The nanobody covered a patch of helices, strand and loops on a DUF501 domain-containing protein from Oceanospirillaceae, where hydrophobic side chains lay among polar and acidic ones. All structures and binding effects described here were inferred by computation, and none was observed in an experiment.

Target sequence: MSSPDLLTDSDIQFIEQALGRVPRGIISVSSRSPEGQPTALKMHCVVGEAPFPTHFWLCHPLLIEKINFLESQRLVKPLELLIEETPALAKAFLEDQKRYQAIRNACLTDLDKAYLLKLGILEQYLEKRGIGGIEDFSKIRCLHMQIAHLISDDNVIGQWLQDHFNILDFSEDLNEFRQRIKRDKLIENAL

Starting nanobody: QVQLVESGGGLVQAGGSLRLSCAASGSSIGYRRVGWYRQAPGKQRELVAAINPLGNPDYADSVKGRFTLSRDNAKNTVYLQMNSLKPEDTAVYYCNVEILIEYWGQGTQVTVSS

Here is the predicted structure of the unmutated complex.
């Protein structure tokens, strides 16, 4: 595995502008836009003496707003139903959950494990928590987490979103994105 | 159907260079994670390098600084530039992408002589 990508002063300024604050517990920038801007952050598993469920945190304002728009169109529930009804997609999503777990669990130090064991939650953390801390691996907590996982590693839901909506095109601003989605009825056509 | 075809392998002396190609057909691999793996005789297949959907490469410690991963979306191809090759880099190299299921190429042999 390669070394973590170091945060520069410009990265910190970008993250603060995008999120309103710089989160505690950043390990590294896990993905960058074509222009070099942070798009996702890899997060420590224990932050402030508590388990932290968001291992990959989406931090690019354009991506955040595009996903906010898609969620405002009530996409999550129909997508969960599509996963339930499509065995190949359900299998791929389960593999994503397991891989997310493996990546997160590999970042736990012996001290982190001892701390979680003292709290009585180590086994639950290691084995029962998926993307964003979700316990039901067939469900989507939010689409932001799926995109953050996609651009940091891989994720079938994130890829489905990219295939249908072309979210990762940084040359298309938010207004252009919204207009294209509505004009071409892309949400209706995807479902 | 997605097909991946590796090419560019061969025999090279230690310190030499090779450029591997992974050409995809049947689906676009732009905005996809594409990985390069290698397998030496008697050893398990190991990840060498991967490029994420935004074009950011990541490398195994054993090849970092010597190998460079890149993507050409117009040719639907991913390249692995291998410099300062060592005998321990001798292996069959495979590329891989997952589009609901895993797709693998047939592999290309790289042999580095001392």
């Amino acid at each position: 595995m390669s070394s973590p990508d170091l945060l520069t002063d410009s990265d910190i300024q970008f993250i603060e502008q995008a999120l309103g604050r710089v989160p505690r517990g950043i390990i590294s920038v896990s993905s960058r836009s074509p222009e070099g801007q942070p798009t996702a952050l890899k997060m420590h598993c224990v932050v402030g003496e508590a388990p932290f469920p968001t291992h990959f945190w989406l931090c690019h304002p354009l991506l955040i707003e595009k996903i906010n728009f898609l969620e405002s169109q009530r996409l999550v529930k129909p997508l969960e139903l599509l996963i339930e009804e499509t065995p190949a997609l359900a299998k791929a999503f389960l593999e994503d959950q397991k891989r997310y777990q493996a990546i997160r669990n590999a970042c736990l130090t012996d001290l982190d494990k001892a701390y979680l064991l003292k709290l009585g939650i180590l086994e639950q953390y290691l084995e029962k928590r998926g993307i964003g801390g979700i316990e039901d691996f067939s469900k989507i907590r939010c689409l932001h987490m799926q995109i953050a996982h996609l651009i940091s590693d891989d994720n079938v839901i994130g890829q489905w979103l990219q295939d249908h909506f072309n979210i990762l095109d940084f040359s298309e601003d938010l207004n252009e994105f919204r207009q294209r989605i509505k004009r071409d009825k892309l949400i209706e056509n995807a479902l | 159907q997605v097909q991946l075809v590796e090419s560019g392998g061969g025999l090279v002396q230690a310190g030499g260079s090779l450029r591997l190609s992974c050409a995809a057909s049947g689906s676009s691999i732009g905005y996809r994670r594409v990985g390069w793996y290698r397998q030496a005789p008697g050893k398990q297949r190991e990840l060498v390098a991967a490029i994420n959907p935004l074009g950011n490469p990541d490398y195994a410690d054993s090849v970092k600084g010597r190998f460079t991963l890149s993507r050409d979306n117009a040719k639907n191809t991913v390249y692995l530039q291998m410099n300062s090759l060592k005998p321990e880099d001798t292996a069959v190299y495979y590329c891989n992408v997952e589009i609901l299921i895993e797709y693998w190429g047939q592999g290309t042999q790289v042999t580095v002589s001392s």

Numbering runs sequentially along each chain, without an antibody scheme. The starting sequence served as the first working design.

The first design, D58→K/Y59→R, changed two CDR2 residues: D58 had hydrogen-bonded to target S2, and Y59 had grazed target M1 and S2. It came out behind in the prediction. K58 bonded to the backbone of target S152 instead, while R59 found no lasting partner. The new bond apparently did not repay the changes near the target's N-terminus.

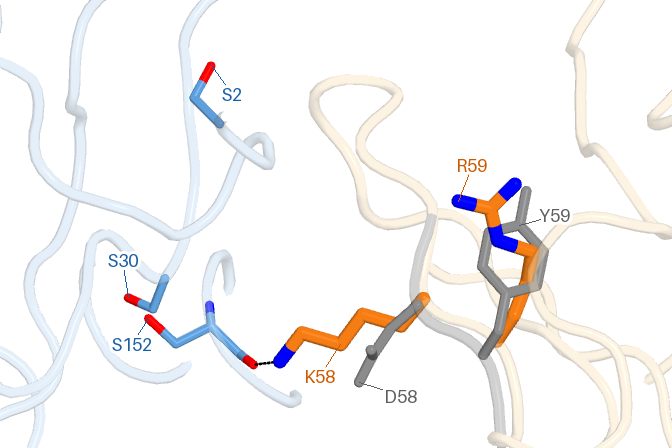
D58→K/Y59→R near target S2, S30 and S152, with old side chains gray, new ones orange and target residues blue. The close-ups each come from a single predicted structure, whose polar contacts are dashed; the text follows the consensus of the predictions, so the two can differ.

Y31→K/Y59→W replaced the CDR1 tyrosine lying against target Q162 and L168, along with the lightly engaged Y59. It was predicted to bind far worse. K31 still touched Q162 and made a backbone hydrogen bond to target Q159, but lost L168. Since W59 brushed the same residues as before, the missing ring at 31 was the likelier cause.

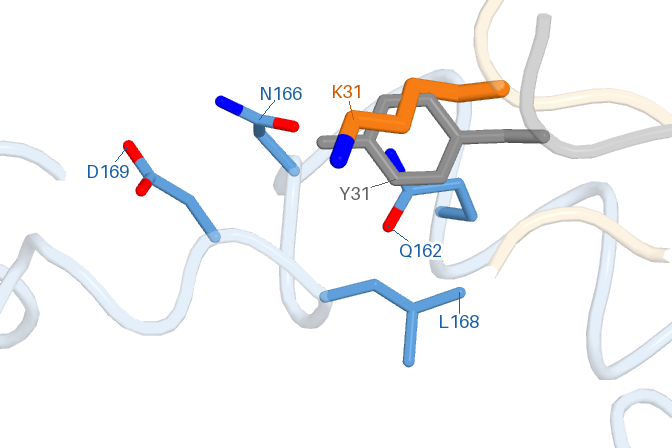
Y31→K beside target Q162, N166, L168 and D169.

In P53→R/L54→Y/N56→Y, three CDR2 contacts changed together. P53 had rested on target L150, L54 had nestled among target T39, I151, L168 and F170, and N56 had hydrogen-bonded to target S31 and the backbone of target R32. The edits were predicted to destabilize the complex greatly. No reliable placement emerged, perhaps because three larger side chains crowded a closely fitted loop.

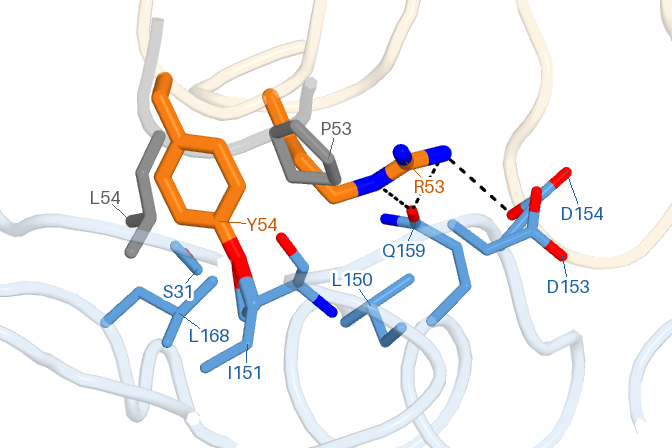
L54→Y and P53→R near target S31, L150, I151 and L168.

Y31→N/N56→Q removed the ring from target Q162 and L168 and lengthened the amide that bonded to target S31 and R32. This design was far inferior by the score, and its binding position was uncertain. Asparagine may have been too small and polar to cover L168, though the pair alone could not settle the blame.

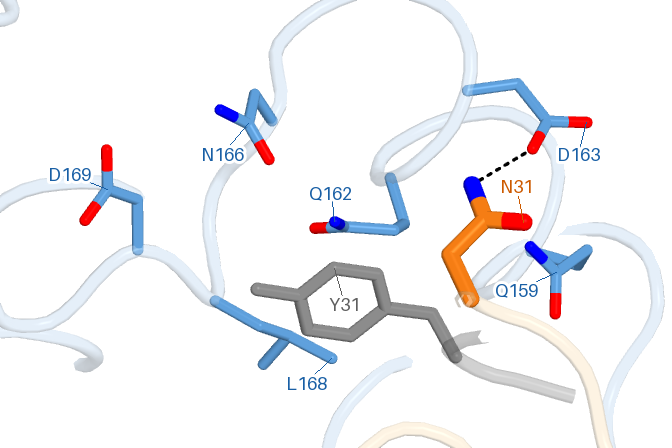
Y31→N near target Q159, Q162, D163 and L168.

Next came Y31→D/L54→V, at the two binder residues that shared target L168. Predicted binding was much worse, and the model could not place the nanobody with confidence. Both side chains became shorter, plausibly uncovering the hydrophobic patch from two sides.

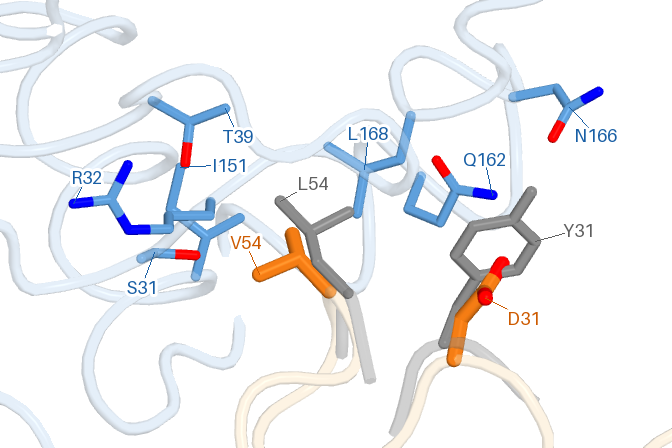
Y31→D/L54→V laid onto the working design's pose, near target T39, I151, Q162 and L168.

Y31→R/N56→L/D58→R altered the tyrosine on target Q162 and L168 and the hydrogen-bonding partners of target S31, R32 and S2. It came out far behind in the prediction, without a dependable pose. Leucine cannot make asparagine's side-chain hydrogen bonds, but any of the three edits could have contributed.

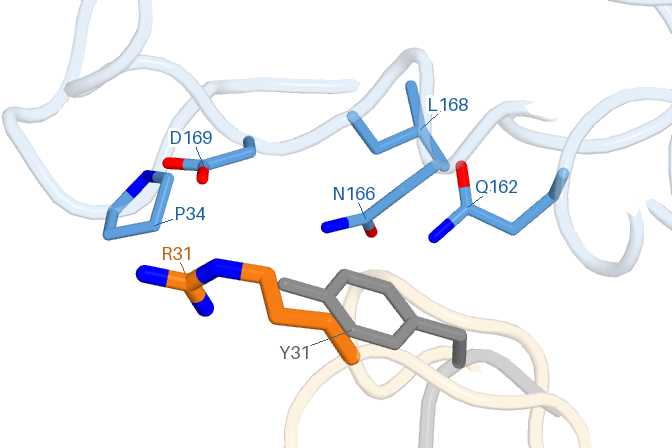
Y31→R beside target P34, Q162, L168 and D169.

N56→Q/D58→E/E98→R lengthened the residues bonded to target S31, R32 and S2, and reversed a CDR3 charge that had sat close to target D154. It was predicted to stabilize the complex and became the working design. R98 formed salt bridges with target E95, D96 and D154, despite the nearby target R99. Q56 lay against target S31 and R32 and kept the backbone bond, while E58 had no persistent contact. Turning repulsion into attraction probably drove the gain, although that edit was not isolated. The tolerance of Q56 here also pointed to Y31→N as the earlier pair's problem.

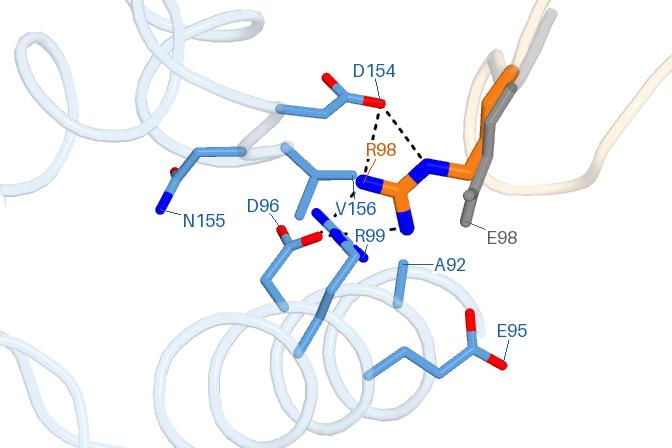
E98→R among target E95, D96, R99 and D154.

Y31→K/P53→Y/R98→P changed the contacts with target Q162 and L168, with L150, and with the acidic cluster, respectively. By the score it was far inferior, and no trustworthy pose was found. Proline could not supply the salt bridges and may have distorted CDR3, adding to the loss of the ring at 31.

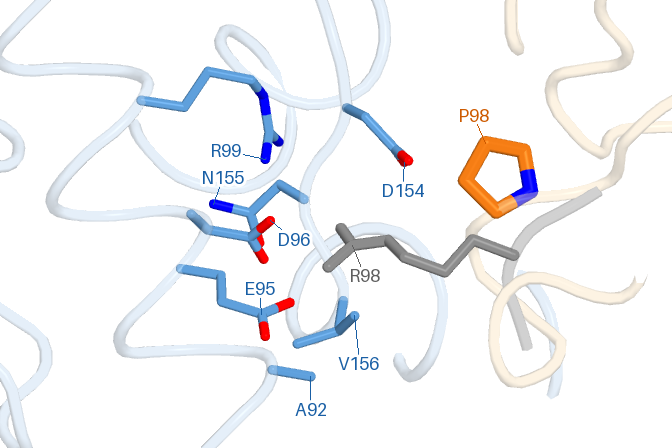
R98→P laid onto the working design's pose, near target E95, D96 and D154.

G30→K/I101→V edited a CDR1 and a CDR3 residue, neither in regular contact with the target. The prediction was essentially level, and the working design stayed unchanged. Neither new side chain engaged the target, which likely explained the indifference.

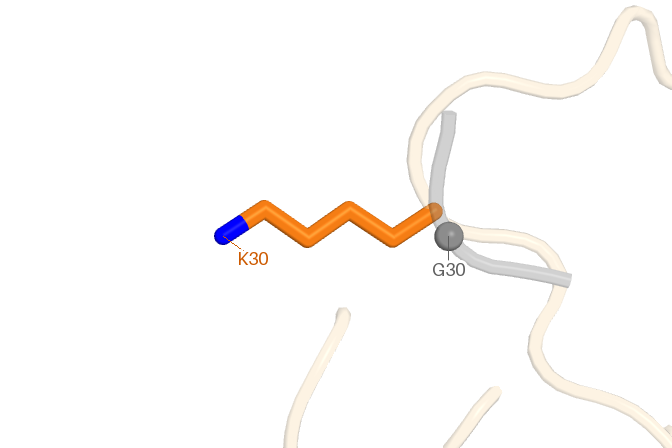
G30→K, with no target residue close enough to be drawn.

Y31→D/L54→I/R98→H revisited the two residues on target L168 and the arginine bridging target E95, D96 and D154. It was predicted to bind much worse. I54 kept the leucine's contacts and added target S33 and P34. However, D31 lost L168 and sat near the like-charged target D163, while H98 only skimmed E95 and D154. Those two changes seemed the more costly, histidine being shorter than arginine and mostly uncharged.

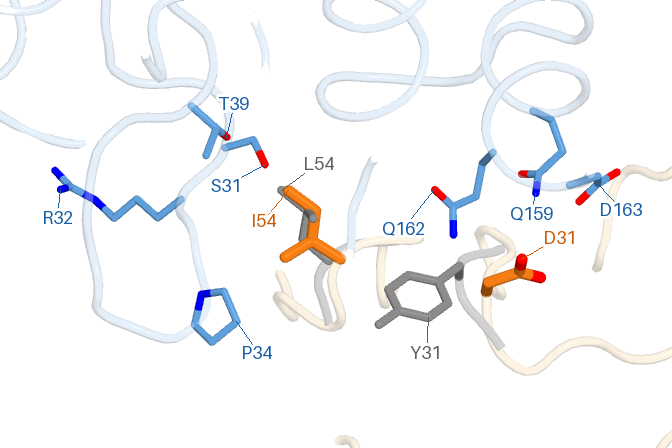
L54→I and Y31→D near target P34, T39, Q162 and D163.

R32→Q/N52→Q/Q56→S addressed the polar contacts. Binder R32 had formed a salt bridge with target D163, N52 had bonded to target S31 and the I151 backbone, and Q56 had lain against target S31 and R32. The design fell far behind in the prediction. Q32 still touched target Q159 but lost the bridge, Q52 shifted to target S152, and S56 hardly reached its partners. Binder Y31 also lost its backbone bond to Q159. Both charge and side-chain length appeared to matter in this network.

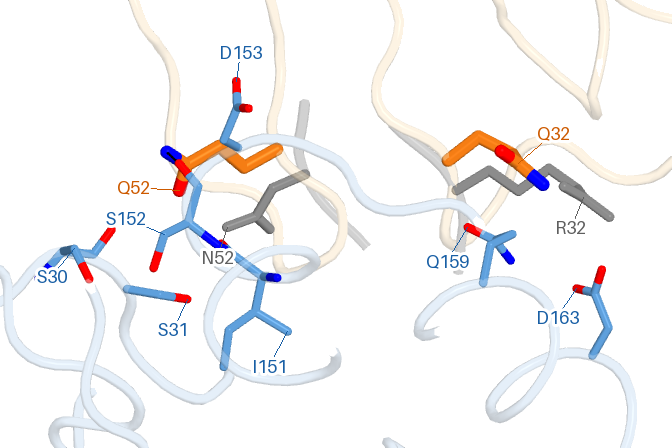
N52→Q and R32→Q near target S31, I151, S152, Q159 and D163.

R33→L/L54→I/Q56→K changed the residues touching target D154, the hydrophobic patch, and target S31 and R32. Strong destabilization was predicted, with the binding position unresolved. Possibly leucine suited the acidic loop poorly, and K56 was repelled by target R32.

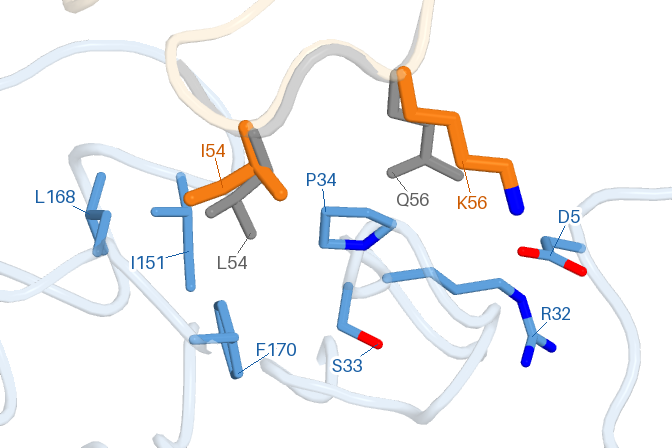
L54→I/Q56→K laid onto the working design's pose, near target R32, I151, L168 and F170.

G30→K/L100→G paired an edit at a non-contacting position with removal of the CDR3 leucine that rested on target L89 and V156. It was superior by the score and became the working design. Neither new residue held a contact, but others shifted. Binder R32 gained a hydrogen bond to target Q159 and R33 a salt bridge with target D153, while N52 lost its bond to target S31 and R98 its bridge to target E95. Because G30→K had appeared in a neutral design, L100→G was the likelier contributor, perhaps by letting the loops settle differently.

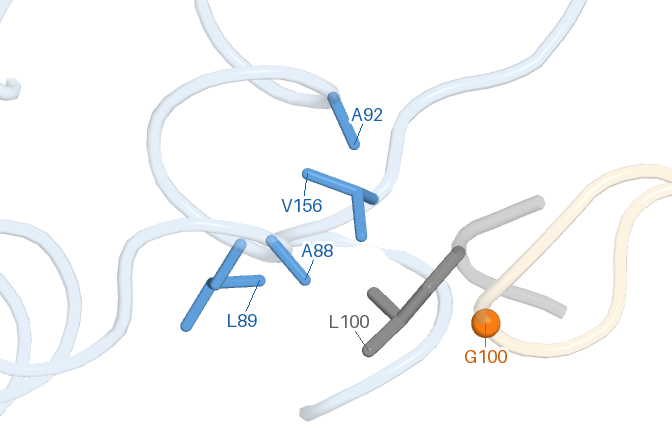
L100→G near target A88, L89, A92 and V156.

Y31→F/R32→L removed the hydroxyl from the ring on target Q162 and L168, and replaced the arginine bonded to target Q159 and D163. Binding was predicted to be far worse. F31 kept the ring's contacts but not the backbone bond to Q159. L32 merely touched Q159, and binder N52 loosened its hold on target S30 and I151. Losing the arginine's salt bridge and hydrogen bond was the most plausible cause.

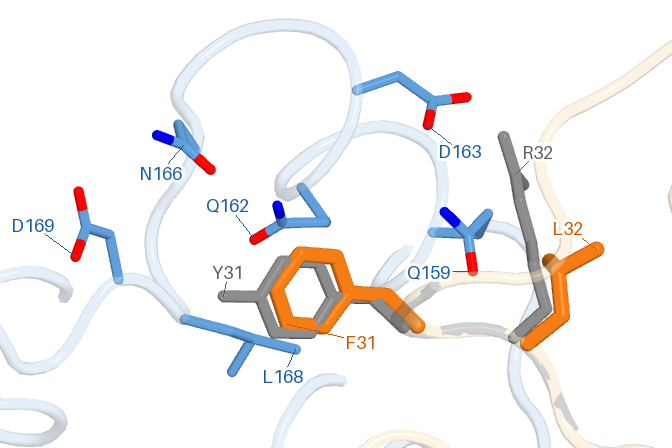
Y31→F/R32→L near target Q159, Q162, D163 and L168.

R32→L/R33→Y/P53→V replaced the arginines bridging target D163 and D153, and the proline on target L150 and I151. It came out far behind in the prediction and could not be confidently positioned. Removing two positive charges from an acidic surface probably contributed.

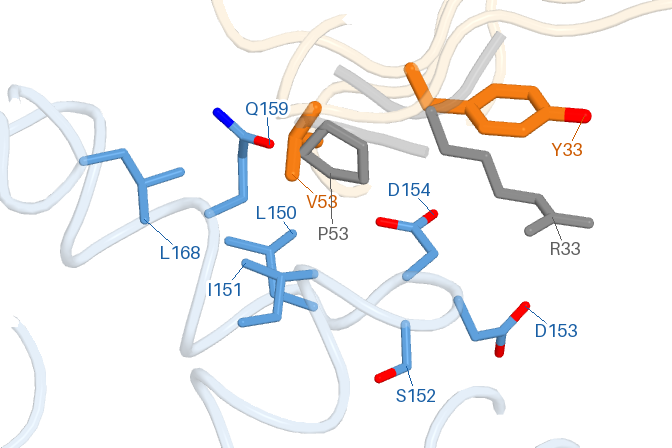
P53→V and R33→Y near target L150, I151, D153 and D154.

The best design overall carried G30→K/N56→Q/D58→E/E98→R/L100→G. It was predicted to bind far better than the start, with a confidently modelled interface.

Final nanobody: QVQLVESGGGLVQAGGSLRLSCAASGSSIKYRRVGWYRQAPGKQRELVAAINPLGQPEYADSVKGRFTLSRDNAKNTVYLQMNSLKPEDTAVYYCNVRIGIEYWGQGTQVTVSS

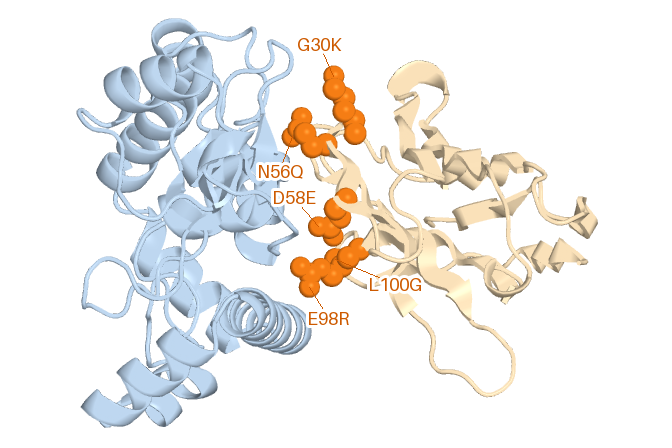
The whole final complex, with the target pale blue, the binder pale orange and side chains that differ from the start as orange spheres.

The predictions favored a hydrophobic core surrounded by complementary charges, although edits always came in groups, so single-position preferences remained inferences. At the core, binder Y31 covered target Q162 and L168, P53 lay on target L150 and I151, and L54 fitted among target T39, I151, L168 and F170. Arginines at binder 32, 33 and 98 suited the acidic rim, pairing with target D163, D153, and D96 and D154, respectively. Amides served the polar contacts, with binder N52 bonding to the backbone of target S30 and I151, and Q56 to target S31 and R32.

Binder positions 30 and 101 looked permissive, and 100 needed no side chain. The predictions argued against small or charged residues at 31, added bulk across 53, 54 and 56, an acid at 98, and neutral replacements for any of the three arginines.